# Recognition of an FCP1 homology domain by a minibinder

The target was an FCP1 homology domain-containing protein from unclassified Candidatus Saccharibacteria, possibly represented here by a single domain. Its site spanned helices, strands and loops, mixing hydrophobic side chains with polar and charged ones.

Target sequence: MGDGEDMAGAIKNMKPALYLDIDGVLLANEENLAIGAAEFIKYAADNFDVYWLTTHCMDGTTGHAIEYLQRGSDEDLRPWLEKFKPVTWSLKKTEAIDFTKPFLWFDDDCFSGEKIDLHEHGVFNSWIEVNLAKYPDQMVHELKLLKSIVEEG

Starting minibinder: MSEEEKEIEERYEFLLSRAASQISSLAEAFSDLSEEEKKELGSEFFESSFEMAAKQISNPDALTRFAKELFEEILEKLGIESFPEFNQ

This is the structural model for those sequences.
Amino acid sequence: MGDGEDMAGAIKNMKPALYLDIDGVLLANEENLAIGAAEFIKYAADNFDVYWLTTHCMDGTTGHAIEYLQRGSDEDLRPWLEKFKPVTWSLKKTEAIDFTKPFLWFDDDCFSGEKIDLHEHGVFNSWIEVNLAKYPDQMVHELKLLKSIVEEG
Amino acid sequence: MSEEEKEIEERYEFLLSRAASQISSLAEAFSDLSEEEKKELGSEFFESSFEMAAKQISNPDALTRFAKELFEEILEKLGIESFPEFNQ
Repeated sequence: MGDGEDMAGAIKNMKPALYLDIDGVLLANEENLAIGAAEFIKYAADNFDVYWLTTHCMDGTTGHAIEYLQRGSDEDLRPWLEKFKPVTWSLKKTEAIDFTKPFLWFDDDCFSGEKIDLHEHGVFNSWIEVNLAKYPDQMVHELKLLKSIVEEG
Repeated sequence: MSEEEKEIEERYEFLLSRAASQISSLAEAFSDLSEEEKKELGSEFFESSFEMAAKQISNPDALTRFAKELFEEILEKLGIESFPEFNQ
């Protein structure tokens, strides 16, 4: 008999993907990292499959995104940022998302067509709205979410 | 009031505010649904939001309060009188 752990273990061992925008999520503005973003970046890079879901990677490369974000940080974050992979899309960011696996998408914006795609796949709470204008330290809270996922998975 | 209690209350208010913003956005995107379809959306949103909040709110009384306020927020934003709170 396989024990009941085999199926539960396989589900718990699925590593969720993270899809991250830069502006309004990891940067509060062009010159300043969002509060808590450095620790969020490190934890995400160390524990999750992370993708740049940002217009800064539309050419399929990450160098611009890394240097753009690094300008907002006194600490050298490049060792962690280099682990994030680029994706591209044409009309909707949801084109770049792998819906066959669990994921979280951190973004300050989500268009109606993208909301429809999320709903049709039954995953509309996978978009995590970020609003740094209202909650300047939101990424501190979102780090706790990531930690809770890792501790429960 | 302790620092831990302040952090818990701040987390609660943040999670509820974010859920309210999300359901408002969904209500706009799906404004042409039938009443029965809106109830289904409400149930799906409630279950998902509650499960995510339960990972972050450890106090049982606070989590119960969150569920009640989330339920009321969903009713208001979707313009419905009721829905099953958990996926049936």

The 88-residue binder met this site with two helices; all residues numbered above 100 belong to the target. The structures and binding effects described here were computed, not measured. Each round edited the parent sequence, meaning the best design up to that point.

## Round 1

Changing arginine 18 to lysine gave predicted binding that underperformed the parent sequence. From the first helix, Arg18 had rested against Ile128 and formed a salt bridge with Glu142, whereas the variant could not be placed reliably. Since lysine kept the charge, arginine's reach or its broad guanidinium group probably mattered.

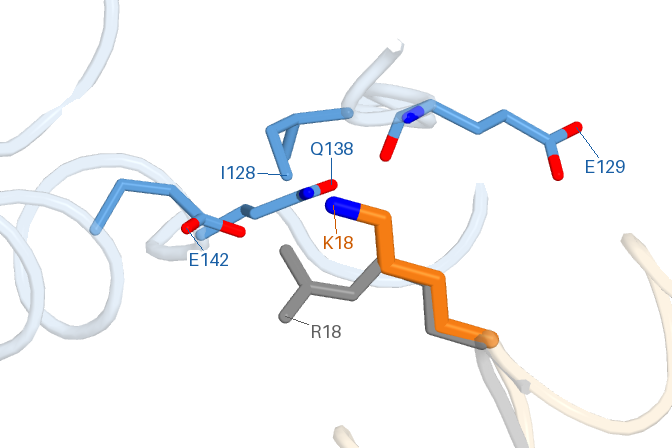
Arginine 18 (old side chain, gray) to lysine (new, orange), overlaid on the earlier pose, with target Ile128, Glu129 and Glu142 (blue). These views use one predicted model apiece and draw its polar contacts as dashes; the text goes by what most predictions agree on, which may be fewer bonds.

## Round 2

Introduced together, serine 17 to aspartate, methionine 52 to glutamine and lysine 55 to leucine improved predicted binding and were carried forward. Asp17 kept serine's contacts with Tyr135 and turned a hydrogen bond with Lys134 into a salt bridge. On the second helix, Gln52 only grazed Asn125, Ile128 and Leu145, where methionine had packed. Leu55 traded a salt bridge with Glu152 for packing and a backbone hydrogen bond to Ser148. Binder Glu7 also paired with Lys144. The new charge pairs may have outweighed the losses, although no edit was isolated.

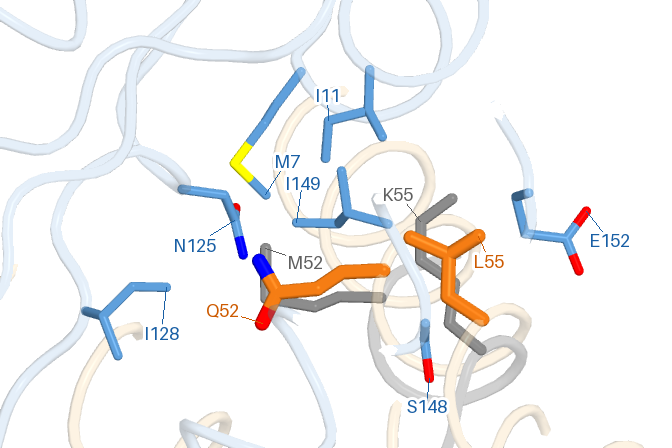
Lysine 55 to leucine and methionine 52 to glutamine, with target Asn125, Ile128, Ser148 and Glu152.

## Round 3

The binder with serine 43 changed to aspartate matched the parent sequence in modelled binding and was not kept. Neither residue made lasting contact with the target from this second-helix position, which probably explained the indifference. Binder Phe30 lost contact with Lys115 at no evident cost.

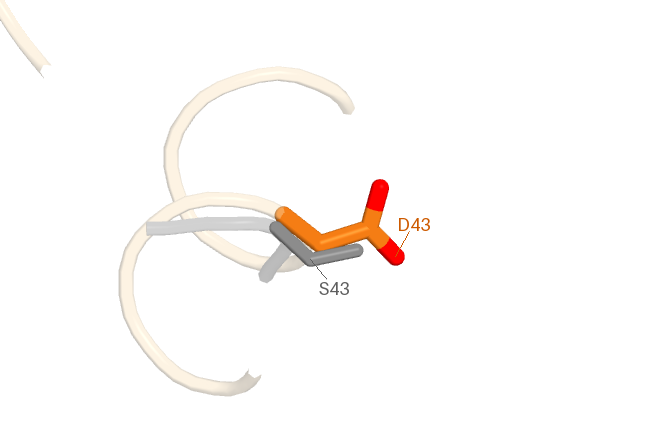
Serine 43 to aspartate, with no target residue near enough to draw.

## Round 4

The mutant combining glutamate 44 to glutamine and glutamine 56 to methionine was expected to bind about as the parent sequence did, and was set aside. Position 44 gave up packing against Phe124 for glancing contact with His119 and Asn125, while Met56 lay against Leu145 as glutamine had. Binder Gln22 gained contact with Glu129 and Leu55 lost it with Glu152, apparently an even exchange overall.

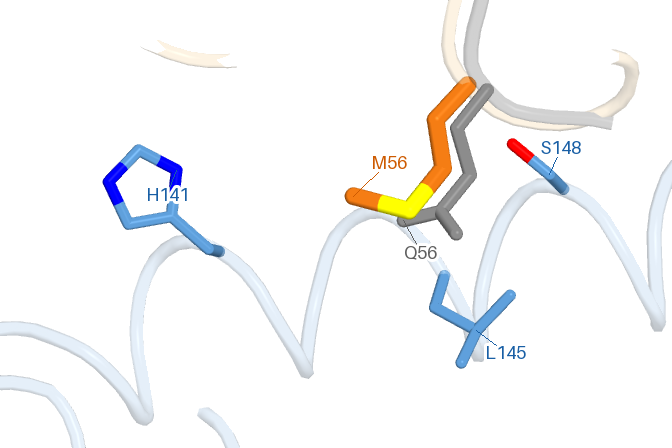
Glutamine 56 to methionine, with target His141, Leu145 and Ser148.

## Round 5

The variant with serine 25 to glycine and serine 48 to glycine was predicted to bind far less tightly than the parent sequence. The serines had leaned on Lys115 and Asn125, respectively, and without them no dependable complex emerged. A flexible glycine in each helix may have loosened the binding face, but their shares of the loss were not separated.

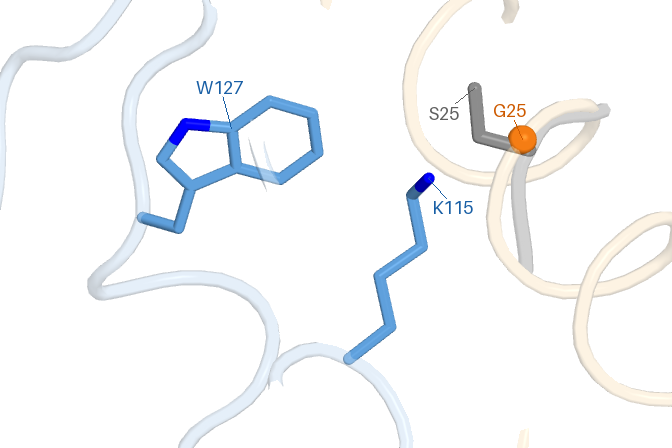
Serine 25 to glycine, with target Lys115 and Trp127.

## Round 6

For predicted binding, the combination of arginine 11 to threonine, serine 25 to glycine and glutamate 44 to glutamine was beneficial, and it entered the parent sequence. Thr11 surrendered arginine's hydrogen bonds to His141 but removed a positive charge beside Lys144, plausibly easing repulsion. Gly25 scarcely reached Lys115, and Gln44 exchanged packing against Phe124 for a hydrogen bond to His119. Glycine was thus tolerable at position 25, suggesting that the loss in round 5 involved Gly48, alone or in combination.

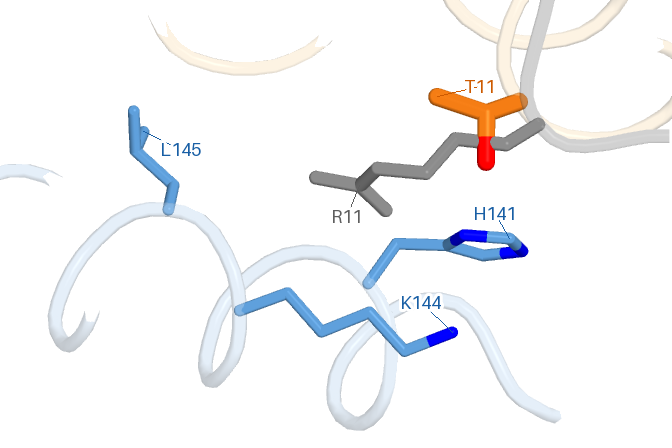
Arginine 11 to threonine, with target His141, Lys144 and Leu145.

## Round 7

With glycine 25 to aspartate, phenylalanine 30 to leucine and glutamine 56 to leucine, computed binding fell below that of the parent sequence. Leu30 preserved contact with Ile116 and His119, and Leu56 touched Lys144 as well as Leu145, although binder Leu55 lost Leu145. Asp25 packed against Lys115 but brought its negative charge near Glu129, a plausible though unproven cause of the decline.

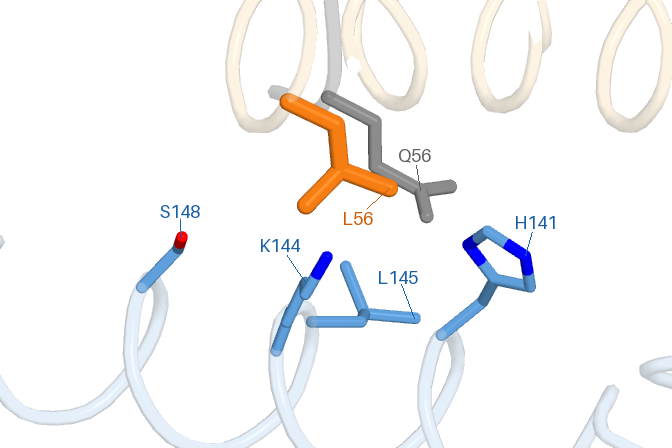
Glutamine 56 to leucine, with target His141, Lys144, Leu145 and Ser148.

## Round 8

Introduced into this binder, arginine 18 to asparagine, glutamine 22 to leucine and glycine 25 to tryptophan were a large setback for predicted binding. No trustworthy binding mode remained. Asparagine could not reproduce the salt bridge to Glu142, nor could leucine's side chain hydrogen-bond to the Trp127 backbone as Gln22 had. Either loss, or crowding by tryptophan near Lys115, might have been responsible.

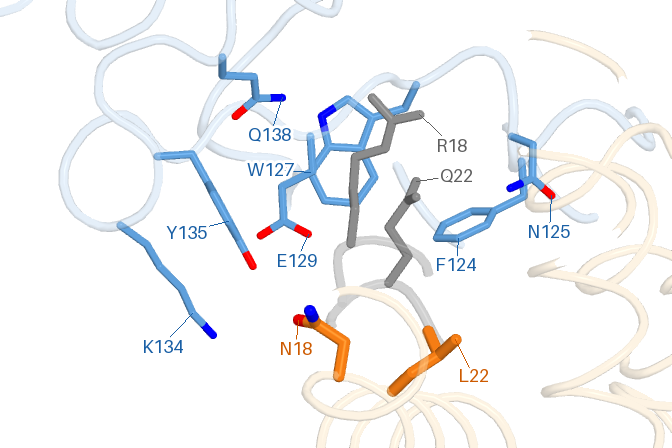
Glutamine 22 to leucine and arginine 18 to asparagine, overlaid on the earlier pose, with target Phe124, Trp127, Glu129 and Gln138.

## Round 9

The binder with aspartate 17 to glutamine, arginine 18 to tyrosine and phenylalanine 30 to valine fell far short of the parent sequence in modelled binding. Its placement became uncertain. The edits removed the charges that had paired with Lys134 and Glu142 and shrank the side chain facing Ile116 and His119. Losing neighbouring salt bridges together seemed the likeliest explanation.

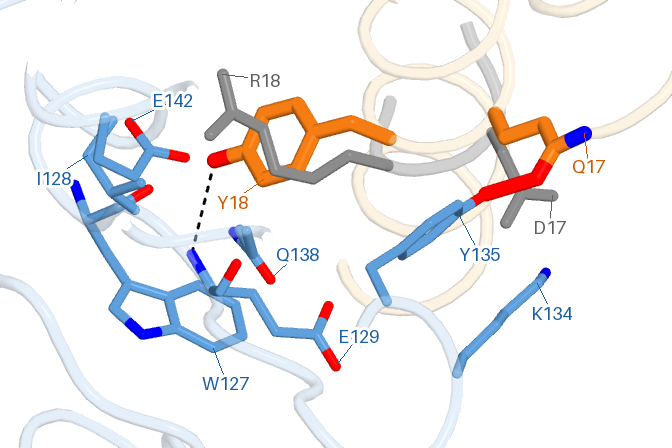
Arginine 18 to tyrosine and aspartate 17 to glutamine, with target Glu129, Lys134, Tyr135 and Glu142.

## Round 10

The mutant carrying glutamine 56 to methionine and serine 58 to lysine was expected to bind more avidly than the parent sequence, and replaced it. Met56 added His141 to the existing contact with Leu145. In a loop where serine had made no stable contact, Lys58 formed a salt bridge with Glu152. Because Met56 had belonged to a neutral pair in round 4, the lysine may have contributed, but it was never tested alone.

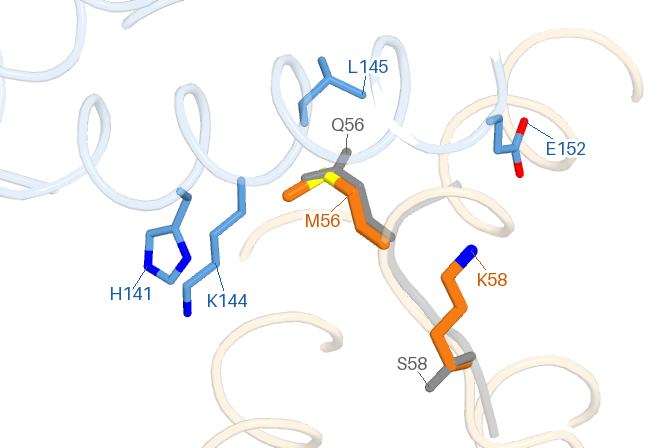
Glutamine 56 to methionine and serine 58 to lysine, with target His141, Leu145 and Glu152.

## Round 11

The phenylalanine 30 to methionine variant was predicted to bind more tightly than the parent sequence and was adopted. The ring had lain against Ile116 and His119, whereas methionine retained only His119. A flexible chain may have fitted more comfortably, but the contacts did not explain the gain.

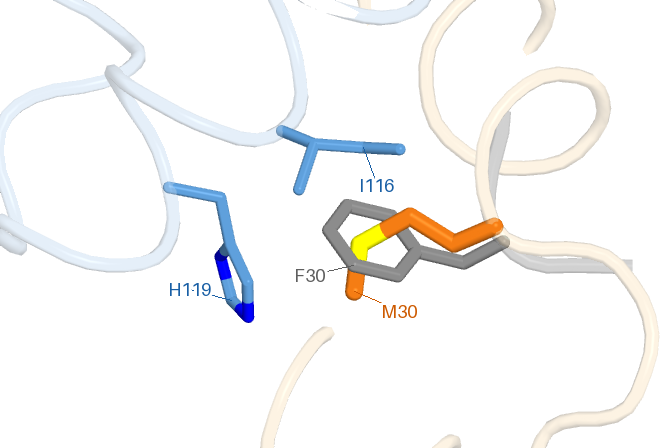
Phenylalanine 30 to methionine, with target Ile116 and His119.

## Round 12

For computed binding, the combination of glutamine 22 to alanine, glycine 25 to tyrosine and serine 49 to alanine was strongly detrimental. The variant found no well-defined position on the target. Gln22 had nestled against Phe124, Trp127 and Glu129 while hydrogen-bonding to the Trp127 backbone, and Ser49 had bonded to Asn125. Stripping those polar groups probably hurt, as might the bulky ring at position 25.

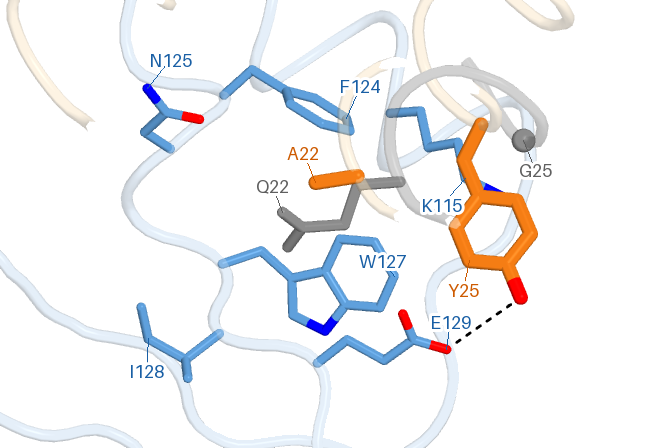
Glutamine 22 to alanine and glycine 25 to tyrosine, with target Lys115, Phe124, Trp127 and Glu129.

## Round 13

The phenylalanine 45 to lysine variant's predicted binding lagged far behind that of the parent sequence. From the second helix, Phe45 had pressed against Phe124 and Asn125; lysine merely brushed His121 and Gly122. The binder shifted, and despite new first-helix contacts, its Ser48, Ser49 and Gln52 all lost interactions with Asn125. The nonpolar ring appeared to seat this stretch of helix.

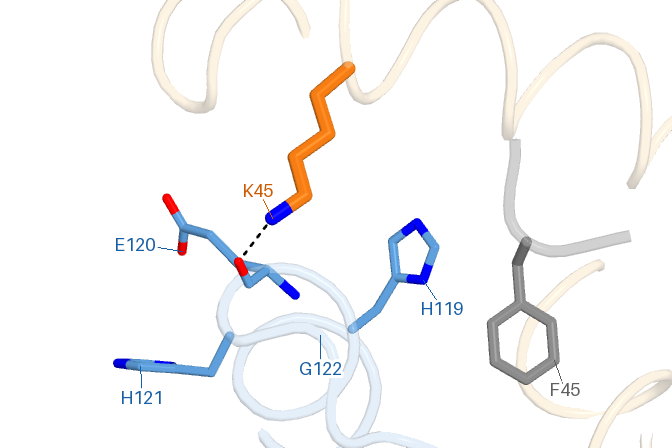
Phenylalanine 45 to lysine, with the old binder overlaid on the new pose beside target His119, Glu120, His121 and Gly122.

## Round 14

Made together, leucine 33 to tyrosine and leucine 41 to alanine improved modelled binding and were retained. Tyr33 reached Ile116 from a loop where leucine had found no steady partner, while position 41 skimmed His119 before and after. Elsewhere, binder Arg18 gained contact with Ile128, Gln22 hydrogen-bonded to Asn125, and Leu26 traded Lys115 for His119. Covering the hydrophobic Ile116 may have helped, along with this wider resettling.

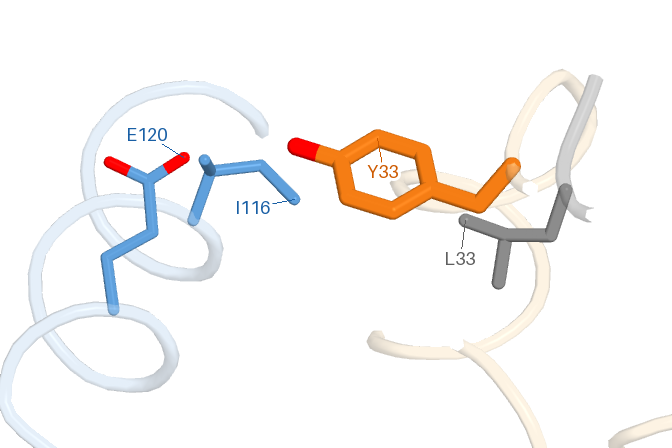
Leucine 33 to tyrosine, with target Ile116 and Glu120.

## Round 15

The binder with phenylalanine 14 to leucine and alanine 41 to phenylalanine underperformed the parent sequence in predicted binding. Leu14 kept the ring's partners, Tyr135, Gln138 and His141, and Phe41 packed against His119 and Phe124. However, binder Tyr33 left Ile116, Gln22 and Ser48 lost hydrogen bonds to Asn125, and Glu10 approached the like-charged Asp137. Either a smaller surface at position 14 or added bulk at 41 could have disturbed the fit.

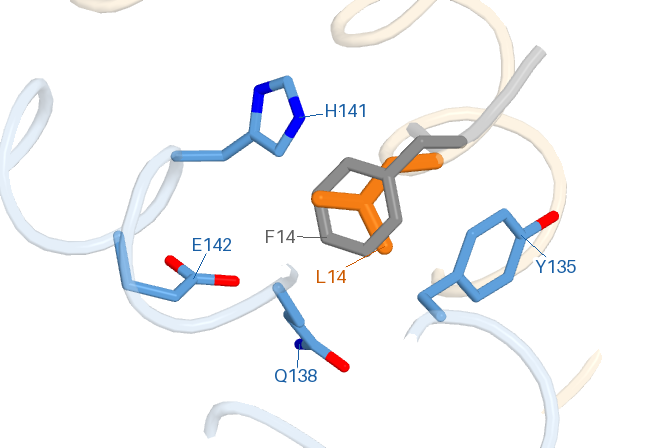
Phenylalanine 14 to leucine, with target Tyr135, Gln138 and His141.

## The resulting design

The best design came from round 14 and also carried the edits of rounds 2, 6, 10 and 11. Its predicted binding far exceeded that of the start, and its interface was modelled with confidence.

Final sequence: MSEEEKEIEETYEFLLDRAASQISGLAEAMSDYSEEEKKEAGSQFFESSFEQAALMIKNPDALTRFAKELFEEILEKLGIESFPEFNQ

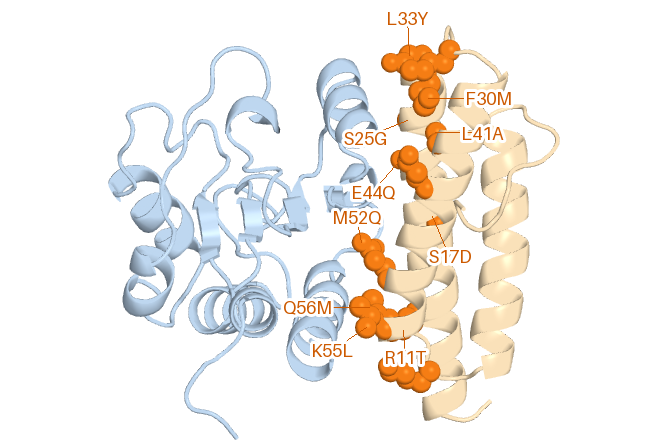
The whole final complex, with the target pale blue, the binder pale orange and side chains that differ from the start as orange spheres.

## What the target wanted from a binder

On the binder's first helix, the predictions favored aspartate at 17 facing Lys134, arginine at 18 facing Glu142, and glutamine at 22 bonding to the Trp127 backbone. Around these they favored phenylalanine at 14, methionine at 30 against His119, and a loop tyrosine at 33 over Ile116. On the second helix they favored phenylalanine at 45 against Phe124, polar residues at 48, 49 and 52 around Asn125, and methionine at 56 against Leu145, followed by a loop lysine at 58 for Glu152.

The preferences at 18, 30 and 45 rested on single edits; the rest were inferred from grouped edits and contacts. The predictions argued most directly against replacing Arg18, even with lysine, or putting lysine at 45. More tentatively, they disfavored nonpolar residues at 22, bulky or acidic ones at 25, a large ring at 41 and glycine at 48.